# Mutations in a minibinder against the major tail protein

Target, the major tail protein (possibly a single domain): MTMIGFESIEIRVLDEGEPVKDTNVFVLDGTQDKGATKKADITGLTSEIIKTFGSNLVYHTNAKGVGDISVGLELVDIPFKVLNEILGRKKVDDLISIGVDTEAPLCSLAIWSHDGKGQKIGIGFYKGRFSMEAIGVETKEKDNKELPTEKLTFVPMASDDSKTKGTYASFATTDEEVTKLRQNLKIAA

Starting minibinder, 66 residues: GIPEDFRNGEPREKRLDGEPVLVFLFESADDRFLVLIATPDSLLDFGAVDESEAEEIANSDTVSAN

Computed backbone of the complex, before any changes:
């Protein structure tokens, strides 16, 4: 089983409020039946795992203030509203705009799938920012059957919440862990 | 049994479909373990296993992922 394919993600725009679906919590769950591959490419995490040990959860501290972890996400049909929210795009004169003041907000990110036994599993990143790669559609086609994908990058940083301070990411492999991780990511109350 | 260093998070090199990978084992609650399969660059897979599955992983030169 791999995290190359995933079934859904949940994104929380980290503000001071309670989690509110479609306001500061967004779910991209592939309910559109397009058959597109949804992929996550988590790089840089292995070296941080090797440096860190202790509890049964994977975490680390950023001793130098900069982590090398990157999360590449390939999605189909990301709602425009969601893109604008997570990339910090604002309306200027009723036009969605990118300017000198455009800042991606801090977000948390959960990536969900199921293992071979049907158990929901996932990885959650407590804090980071999204950016969008320049190409949302692959320019190299090997055949005519590939669907266009949109590519986002999420760059994690260590959590500053007291419960999770210093932690970049945590895994969930049971229903109880899924519930706890969603709470710690502020995706649920 | 499961070697203590592996149980404490020291990785093991194993083969996934003939390619070298690192396998991490972290003890969780109730004799369950989080297993991670990774390369130096990328996380390839993770999941939960029981103690007998963890012993099979510890004693095998290969791993399976889906």
């Amino acid at each position: 089983m791999t995290m190359i394919g995933f079934e859904s993600i949940e994104i929380r725009v980290l503000d001071e409020g309670e989690p509110v679906k479609d306001t500061n919590v967004f779910v991209l769950d592939g309910t559109q039946d397009k058959g597109a591959t949804k992929k996550a490419d988590i790089t840089g995490l292995t070296s941080e795992i090797i440096k860190t040990f202790g509890s049964n959860l994977v975490y680390h501290t950023n001793a130098k203030g900069v982590g090398d972890i990157s999360v590449g996400l390939e999605l189909v049909d990301i709602p425009f509203k969601v893109l604008n929210e997570i990339l910090g795009r604002k309306k200027v004169d009723d036009l969605i705009s990118i300017g000198v003041d455009t800042e991606a907000p801090l977000c948390s990110l959960a990536i969900w799938s199921h293992d071979g036994k049907g158990q929901k599993i996932g990885i959650g990143f407590y804090k980071g920012r999204f950016s969008m790669e320049a190409i949302g559609v692959e320019t190299k086609e090997k055949d005519n059957k590939e669907l266009p994908t949109e590519k986002l990058t999420f760059v994690p940083m260590a959590s500053d919440d007291s419960k999770t301070k210093g932690t970049y990411a945590s895994f969930a492999t049971t229903d109880e862990e899924v519930t706890k991780l969603r709470q710690n990511l502020k995706i649920a109350a | 049994g499961i070697p203590e260093d592996f149980r404490n998070g020291e990785p093991r090199e194993k083969r996934l479909d003939g390619e070298p990978v690192l396998v991490f084992l972290f003890e969780s609650a109730d004799d369950r373990f989080l297993v991670l399969i990774a390369t130096p660059d990328s996380l390839l897979d993770f999941g939960a296993v029981d103690e007998s599955e963890a012993e099979e992983i510890a004693n095998s030169d290969t791993v399976s992922a889906n």

The binder's fourth strand and preceding loop pair with the target backbone at Met3, Ile42 and Gly44. Nonpolar binder side chains cover two target patches, one around helical Thr46, Ile49 and Ile50, the other around Ile121, Phe171 and Thr173.

Each mutant is compared with the parent sequence, the best design at that point. All structures and outcomes are computed predictions, without experimental testing.

## The paired strand and nonpolar patches

P40D+D41I+L44S underperforms in silico. In the parent sequence, Asp41 and Leu44 form backbone hydrogen bonds with target Gly44 and Met3, while Pro40 grazes target Thr46. The mutant has no reliable placement. Side chains influence backbone shape, so the mutations may disturb this pairing indirectly.

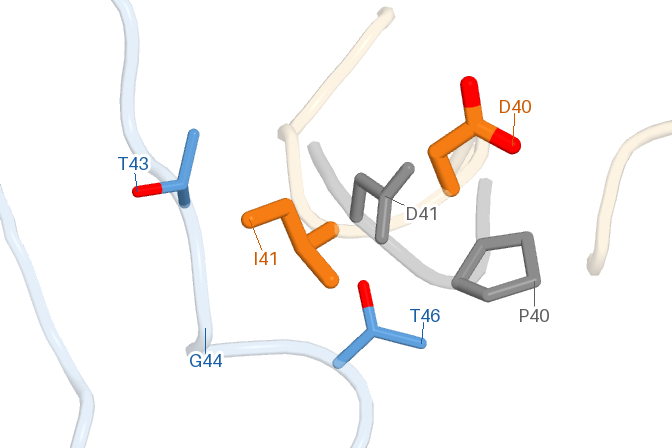
D41I and P40D overlaid on the parent pose near target Thr43, Gly44 and Thr46, with old side chains gray, new ones orange and target residues blue. Here and below, any dashes link polar atoms that lie close in one sampled model; only those that persist from model to model count as bonds in the text.

For R32E+L36P, predicted affinity decreases sharply, and docking is uncertain. Binder Leu36 originally rests against target Ile49 and Phe171, while Arg32 skims target Thr173 and Thr174. Proline lacks an amide hydrogen and may distort the third strand, though the charge reversal could also contribute.

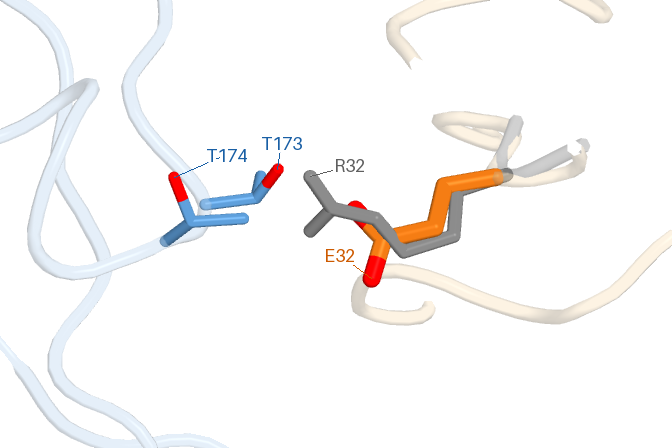
R32E overlaid on the parent pose beside target Thr173 and Thr174.

F24L+L44Y has a strongly negative predicted effect. Binder Phe24 covers target Thr46, Ile49 and Ile50, and leucine offers less surface there. Tyrosine adds bulk where the binder pairs with target Met3. Without a dependable pose, either explanation is tentative.

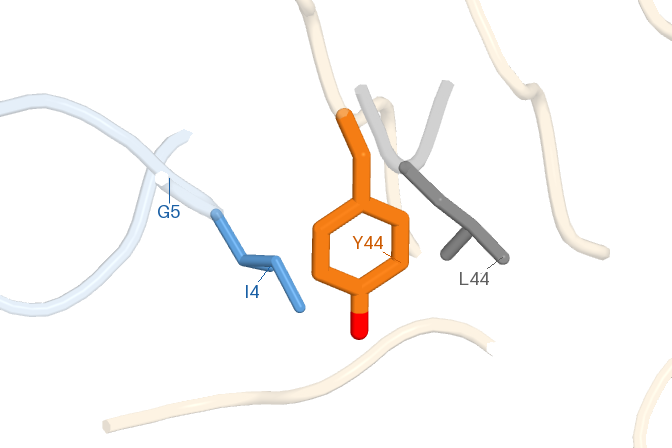
L44Y near target Ile4 and Gly5.

P40N+S42E+F46L underperforms substantially in silico and yields no trustworthy complex. Binder Phe46 spans target Met3, Ile121, Gly122 and Phe171, a surface leucine may cover poorly. Glutamate might also repel target Asp41, and losing proline could loosen the binder's loop.

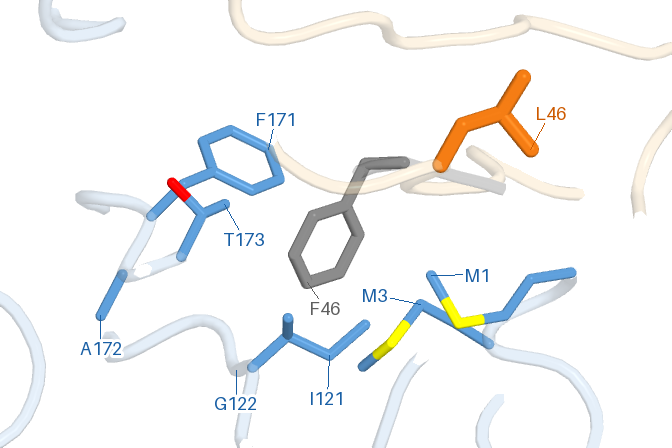
F46L overlaid on the parent pose near target Met3, Ile121, Gly122 and Phe171.

With A38V+F46M+A65Y, predicted affinity decreases steeply. Flexible methionine replaces the same ring, and larger residues replace alanines beside target Thr46 and Met1. The binding mode is unresolved, leaving both lost packing and crowding plausible.

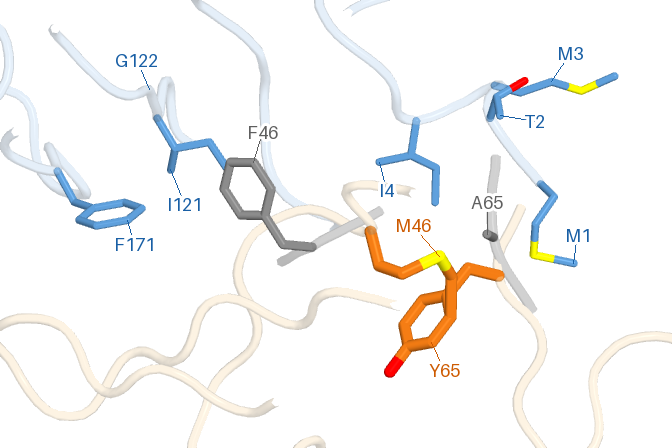
F46M and A65Y with target Met1, Met3, Ile121 and Phe171.

## The sheet face and its polar rim

The predicted effect of L34Y+T39S+N66Q is strongly negative. Binder Leu34 lies against target Phe171 and Thr173, where tyrosine may be too large. Binder Thr39 bonds to target Thr46 through its backbone, and Asn66 makes only marginal contact. The mutant's own contacts cannot be assigned.

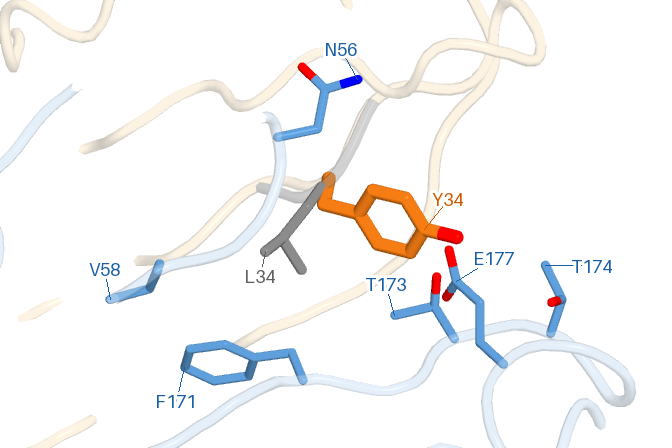
L34Y overlaid on the parent pose near target Phe171, Thr173 and Glu177.

E27N+L36W+G47N underperforms markedly in silico, with no credible placement. Tryptophan may overfill the space between target Ile49 and Phe171. The other mutations alter a residue whose backbone bonds to target Asn56 and add a side chain near target Thr173, so the cause is not isolated.

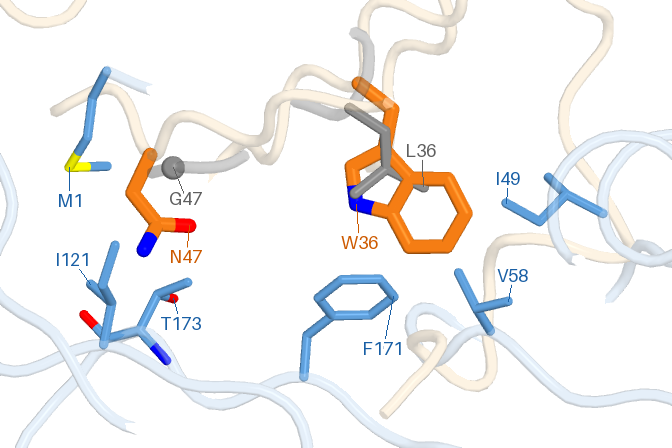
L36W and G47N overlaid on the parent pose near target Ile49, Phe171 and Thr173.

Predicted affinity decreases for S28A+A48S. Alanine removes the hydroxyl that bonds to target Glu177, while serine makes a small nonpolar contact with target Thr173 more polar. Either could matter, as the mutant's orientation is uncertain.

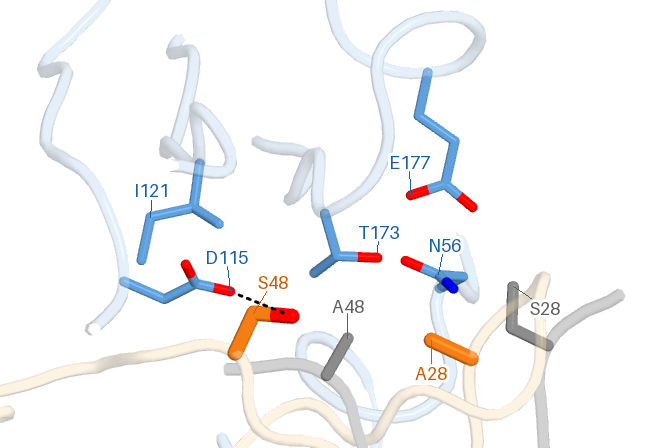
A48S and S28A with target Asp115, Ile121, Thr173 and Glu177.

F26Y+E27A+R32T has a large negative predicted effect. In the parent sequence, Phe26 meets target Ile49, the Glu27 backbone bonds to target Asn56, and Arg32 is peripheral. No reliable complex emerges, and these contacts do not readily explain so large a loss.

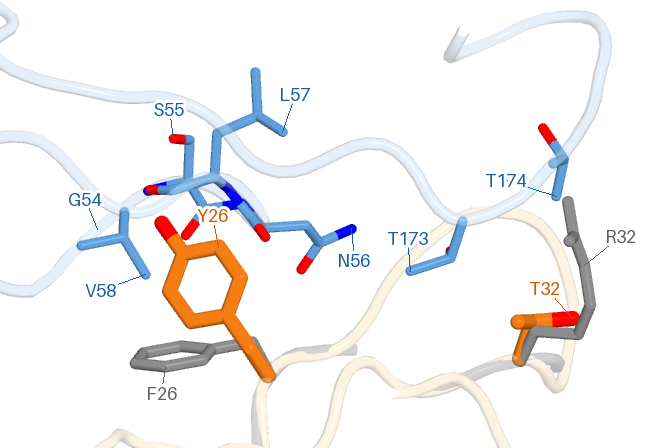
F26Y and R32T overlaid on the parent pose near target Gly54 to Val58, Thr173 and Thr174.

## Around the target's N-terminus and Phe171

P40A+D45K underperforms by a wide margin in silico. Binder Asp45 sits against target Met1 and Thr2, where lysine might be repelled by the terminal amino group. Alanine may also relax the binder's loop. The mutant is too uncertainly positioned to check either idea.

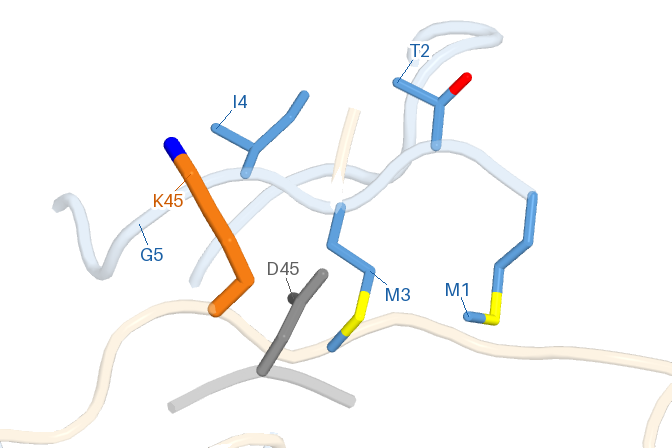
D45K beside target Met1 to Gly5.

For L34F+F46L, predicted affinity decreases greatly, and no convincing pose remains. Both original residues contact target Phe171. The exchange preserves overall composition, suggesting that the location of each shape matters beyond hydrophobicity alone.

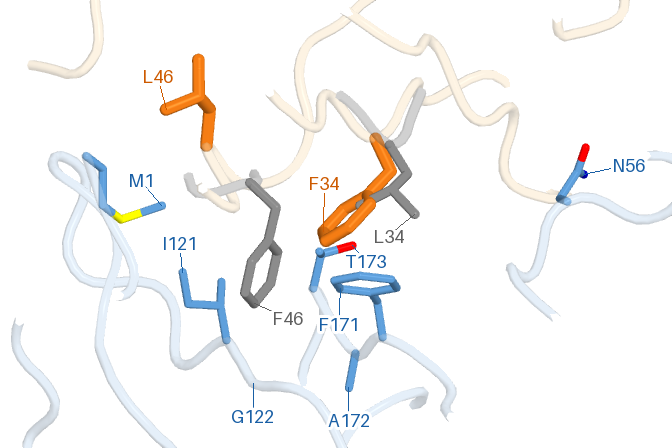
F46L and L34F overlaid on the parent pose around target Ile121, Phe171 and Thr173.

E27Q+L44I+A65G leaves predicted affinity essentially unchanged, so the starting design remains the parent sequence. The binder shifts: Gln27 has no stable partner, Ile44 brushes target Phe6, Ala40 and Asp41, and Gly65 grazes target Met3. Binder Phe24 and Phe26 lose contacts on the helical patch, perhaps offset by a new hydrogen bond from Arg32 to the target Thr173 backbone.

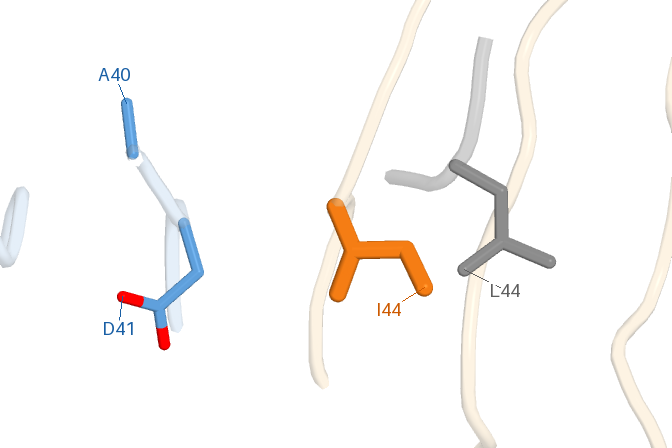
L44I near target Ala40 and Asp41.

## The flanks of the interface

L22I+S42R+A65L strongly outperforms in silico and becomes the parent sequence. Where binder Ser42 made only light contact, Arg42 forms a salt bridge with target Asp41 and lies along Thr43. Binder positions 22 and 65 lose their contacts with target Thr46 and Met1. Charge pairing is therefore the likeliest explanation, although no mutant isolates it. Elsewhere, binder Arg32 engages target Gln119 and Thr173, while binder Phe26 and Ser28 release target Ile49 and Glu177.

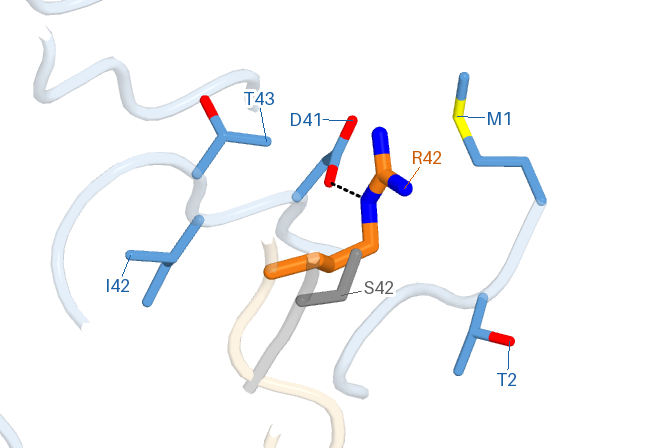
S42R with target Asp41, Ile42 and Thr43.

The predicted effect of E10D+S28V is negative, and it is not retained. Binder Ser28 now hydrogen-bonds to target Thr173. Valine has no hydroxyl and loses that contact, a plausible cause. Binder Asp10 only brushes target Gly54, where Glu10 had no lasting contact. Binder Leu44 and Phe46 also lose packing against target Thr2 and Ile4.

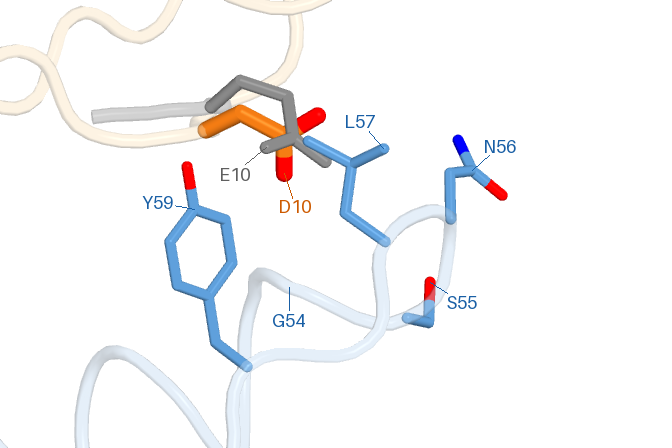
E10D near target Gly54, Ser55 and Asn56.

Predicted affinity increases with G47S+A48L, and both mutations are carried forward. Binder Ala48 rested only on target Thr173, whereas Leu48 also reaches Asp115, Gln119 and Ile121. Binder position 47 stays in slight contact with target Ile121, so leucine filling spare room probably explains more of the gain. Binder Glu10 gains contact with target Gly54 and hydrogen bonds to Ser55. Meanwhile, binder Phe24 leaves target Thr46, and Arg32 loses its packing with target Gln119 and its bond to Thr173.

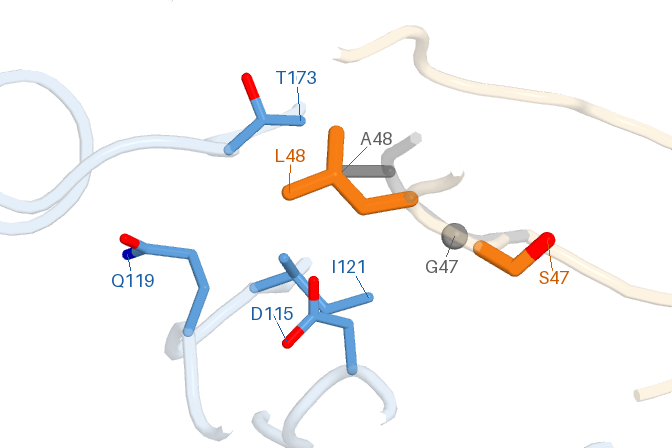
A48L and G47S with target Asp115, Gln119, Ile121 and Thr173.

## The whole interface

The best design carries L22I+S42R+G47S+A48L+A65L. It far outperforms the start in silico, with a confidently modelled interface.

Final sequence: GIPEDFRNGEPREKRLDGEPVIVFLFESADDRFLVLIATPDRLLDFSLVDESEAEEIANSDTVSLN

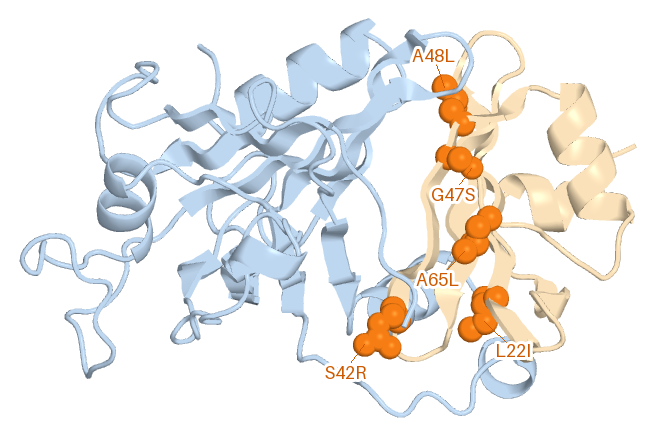
The final complex, with the target pale blue, the binder pale orange and side chains that differ from the start as orange spheres.

The predictions favor a binder that pairs its backbone at positions 41 and 43 with target Gly44 and Ile42 and presents a closely fitted nonpolar face. That face has Phe24 against target Ile49 and Ile50, leucines at 34 and 36 beside target Phe171, and Phe46 over target Ile121 to Ile123 and Phe171. Around it, they favor arginine at 42 opposite target Asp41, a leucine-sized residue at 48, and hydrogen-bonding side chains at 28 and 10 for target Thr173 and Ser55.

The predictions disfavor mutants that replace the binder's rings at 24 or 46, put aromatics at 34 or 36, introduce proline at 36 or lysine at 45, or remove Pro40 or Ser28. Because every mutant combines mutations, each positional preference remains an inference.